The binding site on this SMI1/KNR4 family protein from Ruminococcus posed a problem of mixed chemistry. It is built largely from loops, in which acidic side chains lie among aromatic rings and small polar residues. A partner must cover those rings while compensating the charged and polar groups it removes from water.

Target sequence: MREVHNGFFENINVEKLFDEDDEYTFPPFTDEELEETEKAIGWKLPKSYIALLKIRNGGSINYNEFEDCWLSVIYGVSSGEGLADMYDNWINEWQYPNIGIPFGETQSAGHDMYFMDFGSVDENGEPRIVLVDNELDNSVTFVANNLEEFLTMIYNHEEV

Starting minibinder, 83 residues: MLSEKEKHKILKDFNRFLRQYSPKESIRFNDVFYEVLMGEIGDGLENLDDLEEALLEYVGGDDEKMREVFKEFLSKLKKKYAQ

Here is the predicted structure of the unmutated complex.
């Protein structure tokens, strides 16, 4: 029986975005781990992100299939080196703006980051996806209307 | 020669390795690493020894810290891929 992931990612095989046997993927998270993460970062994860992480709890982009993708890693929920730990690093150490969730590393090693920007949330509670450039005074560039659109663009080899 | 997918794997590993350094250092080290690996020099590299040599030649003698960082990373990476 196939589970329905709250209507997200029905039109793409999101697992194909990620490397197999990836050290950036954590075991399935518990309700307690999710709660701890949300408390630590001060944001509730959008339903699309929770749906994604239930399919695959973080991971690296499969560059065998998506070689031109700027996105490198999506953070998972973990008590170890996951979203909460990386959030503290990016917001407090790197001084990225506290506008939402820095969910996606790029190949830049911190020059820019993909964020879920809660300053613009759609009718379904899904935040827009932006690229924040720490080296250009934290300038914000629109990327996609929500996480599902963002990942669909990558899956279809569209520039993000 | 190093394929594009091998280069991206190496770069991802380096980006993770840089997490131990400050933001300023990470940017500084990655700017050089990315330029060598992903730029024209990278097109001719056949293996990790070639990459290390190219990185050290690009840096020259003026930045002892960066040379140490690249040597340490490549040492770890060569062990990882020796199998």

All structures and binding effects here were predicted by a model, and none was measured experimentally.

In the starting design, binder helix 1 ran past target D19, E23, Y24 and Y63, while helix 2 met target W94 and the Q107–A109 loop. Each design added mutations to the reference, the best binder up to that point.

## Design 1: N30→Y

N30→Y left predicted affinity essentially unchanged. In helix 2, the asparagine had hydrogen-bonded to the backbone of target Q107 and S108. Tyrosine kept the Q107 bond and spread over target Q107, S108, A109 and H111. The lost S108 bond, along with lost contacts from binder L11 and Y34, may have offset the wider coverage. The starting design remained the reference.

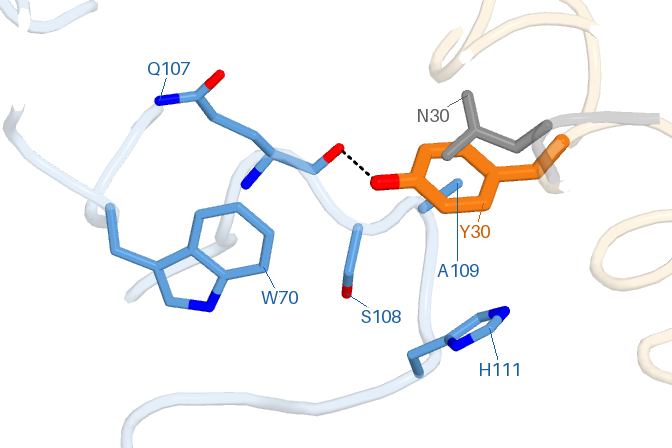
N30→Y beside target Q107, S108, A109 and H111, with the old side chain gray, the new one orange and target residues blue. The close-ups each come from a single predicted structure, whose polar contacts are dashed; the text goes by what most predictions agree on, which may be fewer bonds.

## Design 2: H8→R/K12→R

With H8→R/K12→R, both in helix 1, predicted affinity increased. R8 preserved the histidine's hydrogen bonds to target Q107 and the E67 backbone, and also lay against Q107. R12 retained the lysine's salt bridge to target D19, reached Y63 and V73, and traded a hydrogen bond with S60 for bonds to S72 and the I61 and S72 backbone. Arginine's branched tip can donate to several oxygens at once, which probably suited this site, although the two mutations were not separated. Both were carried forward.

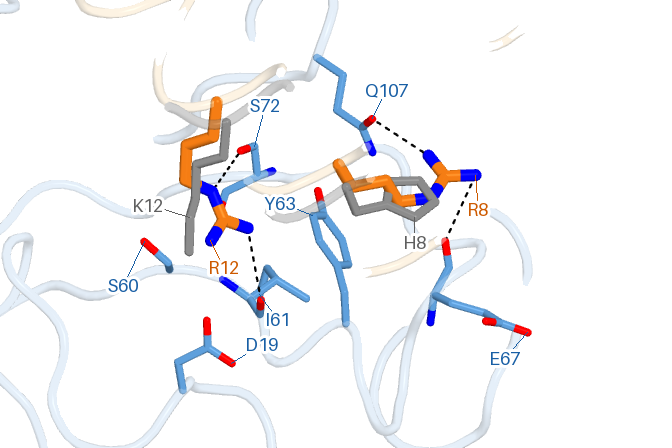
H8→R/K12→R with target D19, S60, I61, Y63, E67, S72 and Q107.

## Design 3: K5→Q/R16→Y

K5→Q/R16→Y was about as likely to bind as the reference, by the model. Q5 still touched target Y63 and N64 but no longer hydrogen-bonded to N64. Y16 stayed against target Y24 while giving up the salt bridges to E23 and E81. Binder R12 also lost backbone bonds, and binder D13 gained a hydrogen bond to target Y24. The salt bridges at position 16 thus seemed dispensable in this combination, which was not retained.

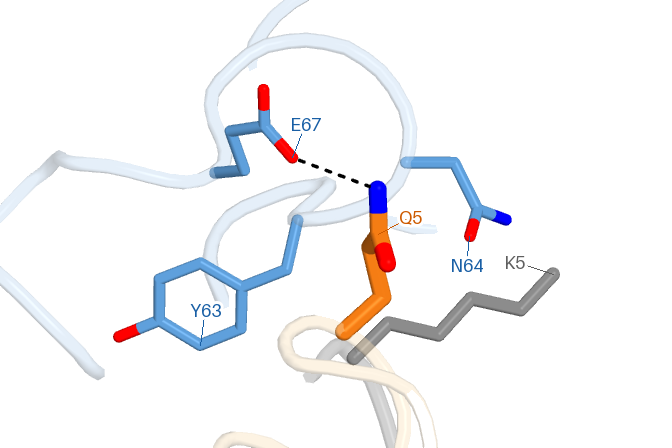
K5→Q near target Y63, N64 and E67.

## Design 4: E4→K/N30→Y

E4→K/N30→Y increased predicted affinity. Early in helix 1, the glutamate had only grazed target E67, whereas lysine rested against it and formed a salt bridge with D68. Y30 again covered the target loop from Q107 to H111. Since N30→Y had been neutral on the starting binder, reversing the charge beside two acids was a plausible source of the gain, but E4→K was never tested alone. This design became the reference.

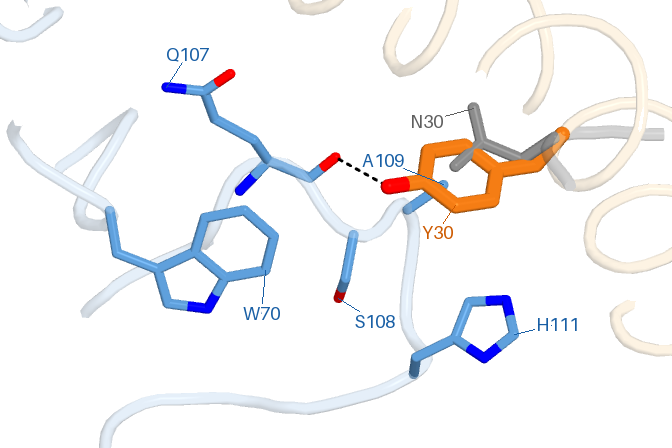
N30→Y against target Q107, S108, A109 and H111.

## Design 5: R8→F

R8→F made the binder less likely to bind, by the model. The ring contacted target Y63, E67 and Q107 but could not reproduce the arginine's hydrogen bonds to Q107 and the E67 backbone. Binder K4 also lost its packing against target E67. Nonpolar contact apparently did not replace hydrogen bonding here, and R8 was kept.

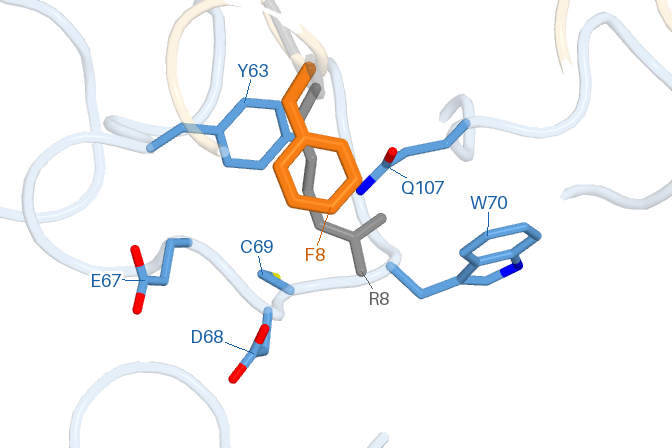
R8→F among target Y63, E67, D68 and Q107.

## Design 6: P23→Y/Y30→T

Predicted affinity fell sharply with P23→Y/Y30→T. In the reference, these helix 2 residues met target W94 and the Q107–H111 loop, respectively. The model could not place the mutant reliably, so its contacts were unknown. Added bulk beside W94 or reduced coverage of the loop could have been responsible. Neither mutation was kept.

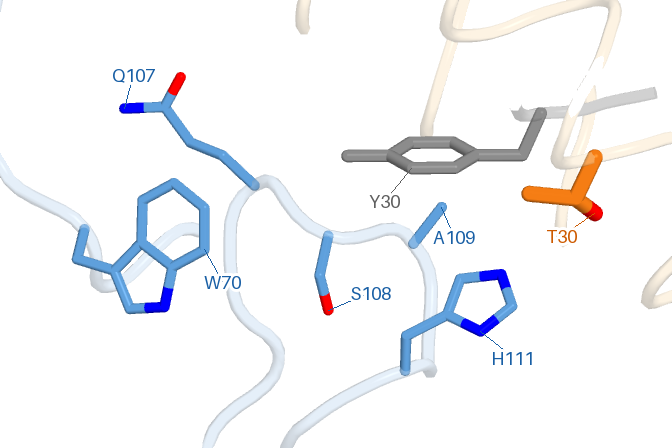
Y30→T beside target Q107, S108, A109 and H111.

## Design 7: K80→Y

K80→Y was far less likely to bind, by the model. The helix 5 lysine had made only marginal contact with target E23, and tyrosine found no consistent partner. These contacts did not explain so large an effect, though removing positive charge near an acidic surface may have contributed. K80 was retained.

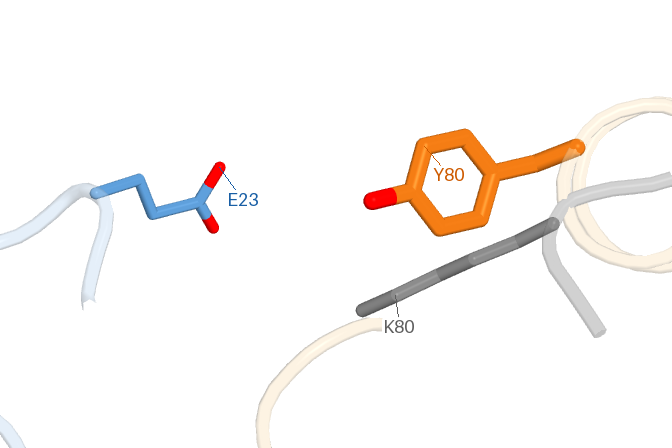
K80→Y with target E23.

## Design 8: R16→Q/P23→N

R16→Q/P23→N caused a large decrease in predicted affinity, and no dependable binding arrangement emerged. Glutamine removed the charge that had paired with target E23 and E81, while asparagine put a polar amide where proline had met target W94. Design 3 had tolerated an uncharged residue 16, which cast some suspicion on P23→N without isolating it. The reference was unchanged.

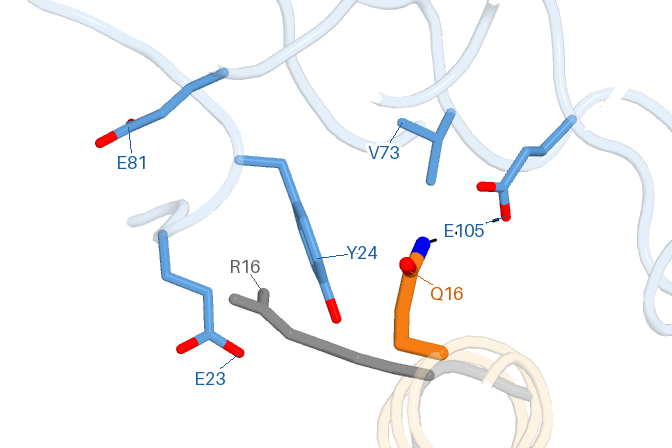
R16→Q near target E23, Y24 and E81.

## Design 9: R12→Y/P23→Y

The model rated R12→Y/P23→Y much less likely to bind, and its position on the target was uncertain. Tyrosine at 12 could not supply the salt bridge to target D19 and was unlikely to match arginine's bonds to the I61 and S72 backbone. Tyrosine at 23 again replaced the compact ring beside target W94. Either change might have sufficed, and both were discarded.

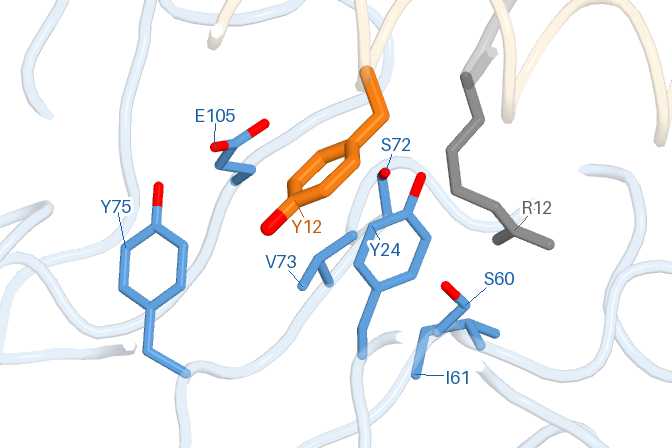
R12→Y among target Y24, S60, I61, S72 and V73.

## Design 10: R12→Q/R19→F

For R12→Q/R19→F, predicted affinity decreased steeply. Q12 hydrogen-bonded to target S60 and S72 but lost the D19 salt bridge and the I61 backbone bond. Farther along helix 1, F19 kept contact with target M86 and added W90, at the expense of the E105 salt bridge. Binder K9 and L11 also lost contacts. The new interactions apparently could not compensate for the lost charge pairs, and both arginines stayed.

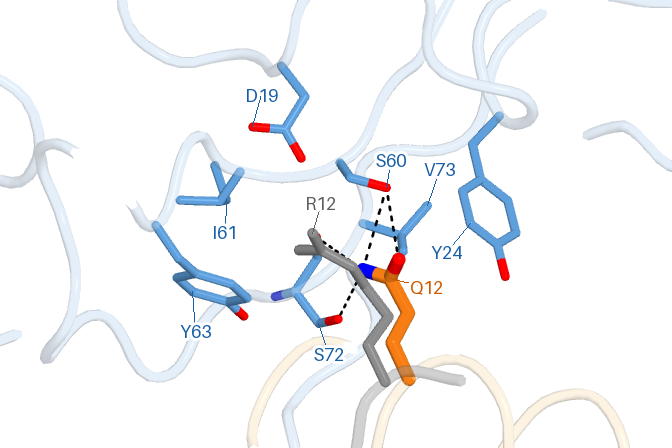
R12→Q with target D19, Y24, S60, I61, S72 and V73.

## Design 11: R16→K

R16→K was more likely to bind, by the model. Arginine had touched target E23 and Y24 and formed salt bridges with E23 and E81, whereas lysine engaged only E23, still through a salt bridge. The contacts therefore offered no clear reason for the improvement, although the slimmer side chain may have been easier to accommodate. K16 entered the reference.

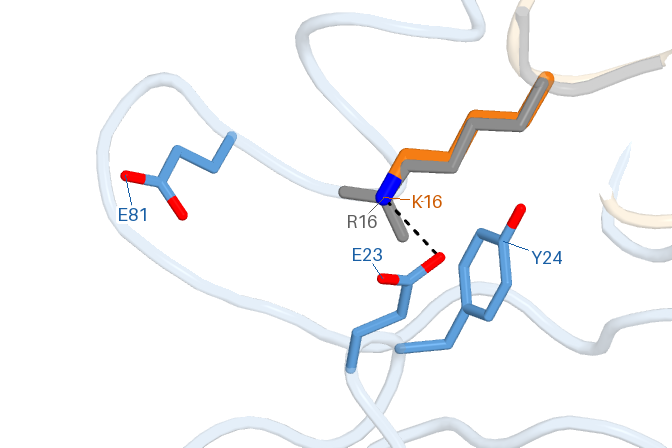
R16→K beside target E23, Y24 and E81.

## Design 12: R12→M

R12→M greatly decreased predicted affinity. Methionine lay against target Y24 and S60, but the D19 salt bridge and the bonds to the I61 and S72 backbone disappeared. Binder K5 and K16 also lost some packing. This single mutation suggested that a long, flexible side chain was insufficient without a charged, hydrogen-donating tip. R12 was kept.

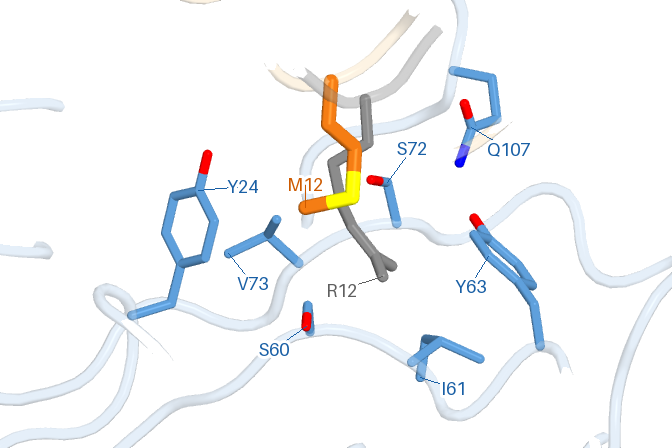
R12→M among target Y24, S60, I61, S72 and V73.

## Design 13: P23→A/Y30→R

The P23→A/Y30→R binder was much less likely to bind, by the model. A23 still touched target W94, and its backbone NH, which proline lacks, bonded to target E93. R30 gained a salt bridge to target E135 and stayed near A109 and H111, but left Q107 and S108. Binder N15 also lost its bond to the target Q107 backbone. Weaker engagement of this loop or the loss of proline's rigidity may have outweighed the gains, and the pair was dropped.

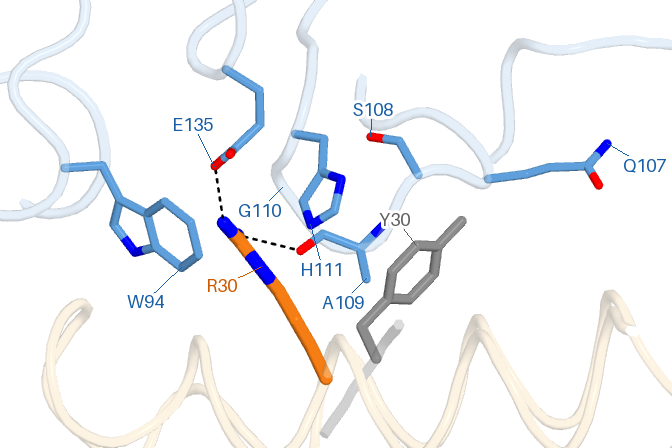
Y30→R with target Q107, S108, A109, H111 and E135.

## Design 14: R8→W/K9→L

A large drop in predicted affinity followed R8→W/K9→L. Tryptophan reached target D68 and W70 and hydrogen-bonded to the backbone of C69 instead of E67. Leucine remained against target Y63 but could not keep the lysine's bond to N64. Elsewhere, binder R12 lost target V73, and binder D31 lost its bond to target H111. Greater bulk and less positive charge may both have hurt near this acidic loop. The reference stood.

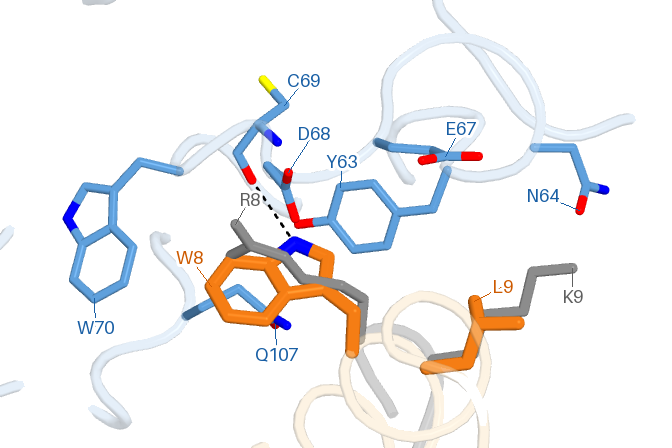
R8→W/K9→L near target Y63, N64, E67, D68, C69 and W70.

## Design 15: K4→R/R8→E

K4→R/R8→E produced no appreciable change in predicted affinity. R4 reproduced the lysine's contact with target E67 and its salt bridge to D68. E8 stayed against target Y63 and Q107 and hydrogen-bonded to Q107 and the D68 backbone, despite lying near D68's negative charge. Hydrogen bonding may therefore have mattered more than charge at position 8, at least with arginine at 4. The pair was not adopted.

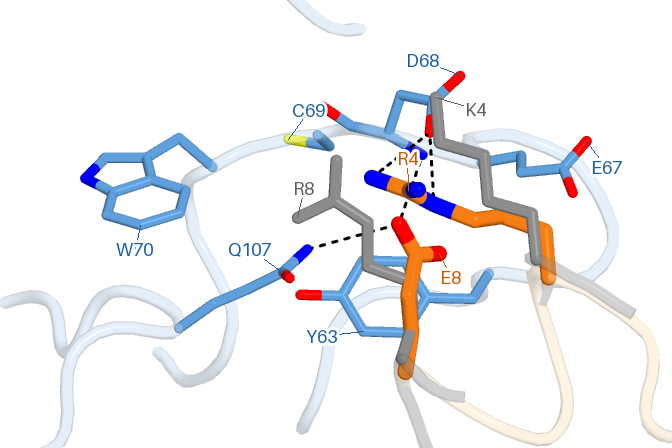
K4→R/R8→E beside target Y63, E67, D68 and Q107.

## Design 16: K16→R/Y30→W

K16→R/Y30→W decreased predicted affinity. The restored arginine contacted target Y24 and paired with E81 rather than E23. Tryptophan engaged the same target loop residues as tyrosine, including the hydrogen bond to the Q107 backbone. Design 11 had favored lysine at 16, so that reversal could account for the decline, leaving the effect of W30 uncertain. K16 and Y30 remained.

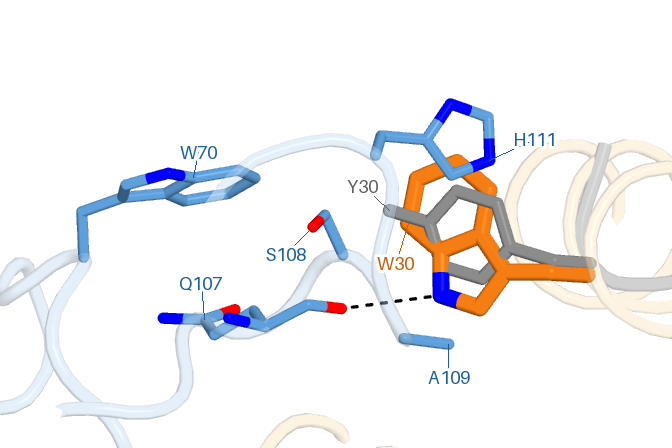
Y30→W against target Q107, S108, A109 and H111.

## Design 17: K4→T/R8→H

By the model, K4→T/R8→H was less likely to bind. Threonine still touched target E67 but could not form the D68 salt bridge. Histidine stayed against target Y63 and Q107, without the hydrogen bonds it had made in the starting design. Both positions thus kept packing while losing polar links, a likely cause of the decrease. Neither mutation was carried forward.

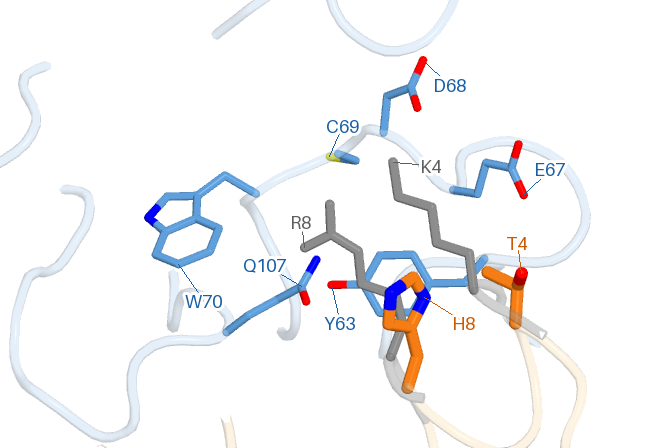
K4→T/R8→H with target Y63, E67, D68 and Q107.

## Design 18: N15→D/R19→A

N15→D/R19→A lowered predicted affinity severely and left the binder without a credible placement. In the reference, N15 had touched target A109 and hydrogen-bonded to the Q107 backbone, while R19 had contacted target M86 and paired with E105. Aspartate lacks the amide's hydrogen donor, and alanine has neither arginine's reach nor its charge. Their separate effects were unresolved, and both were rejected.

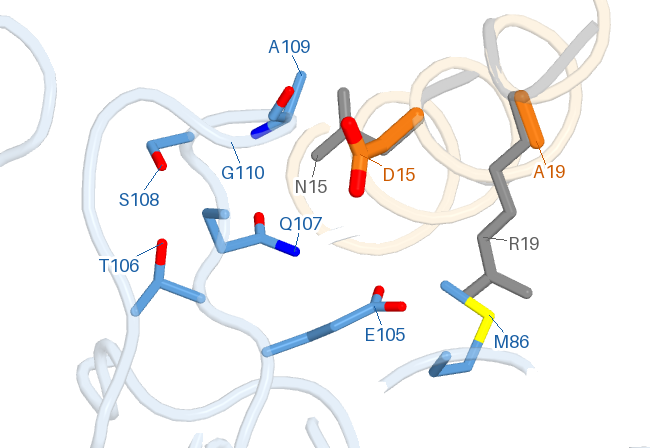
N15→D/R19→A laid onto the reference pose, with target M86, E105, Q107 and A109.

## The resulting binder

The best binder overall was design 11, carrying E4→K/H8→R/K12→R/R16→K/N30→Y. Its interface was modelled with confidence, and its predicted affinity was far above that of the starting design.

Final sequence: MLSKKEKRKILRDFNKFLRQYSPKESIRFYDVFYEVLMGEIGDGLENLDDLEEALLEYVGGDDEKMREVFKEFLSKLKKKYAQ

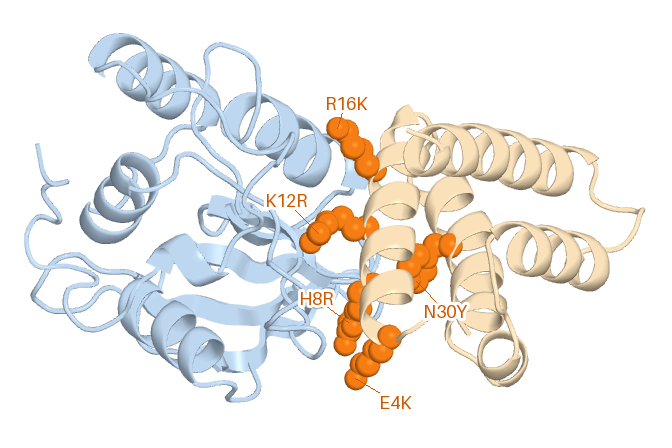
The final complex, with the target pale blue, the binder pale orange and side chains that differ from the start as orange spheres.

The predictions favored a positively charged helix 1 whose side chains also satisfied the target's loop backbone. Binder position 12 was best served by arginine, linking target D19 to the I61 and S72 backbone. Position 4 suited lysine or arginine beside target D68, and position 16 preferred lysine to arginine beside target E23. Position 8 favored a flexible, hydrogen-bonding side chain near target Y63 and Q107. Binder N15 and R19, facing target Q107 and E105, appeared worth preserving, although they were changed only in pairs.

In helix 2, the predictions supported keeping proline at 23 against target W94, with S26 and I27 alongside, and tyrosine at 30 over the Q107–H111 loop. Every design that replaced P23 fared far worse in the model, though each carried a second mutation. The predictions argued against uncharged residues at 12, large aromatic rings at 8, tyrosine in place of the peripheral K80, and, more generally, trading helix 1's hydrogen bonds and salt bridges for nonpolar contact alone.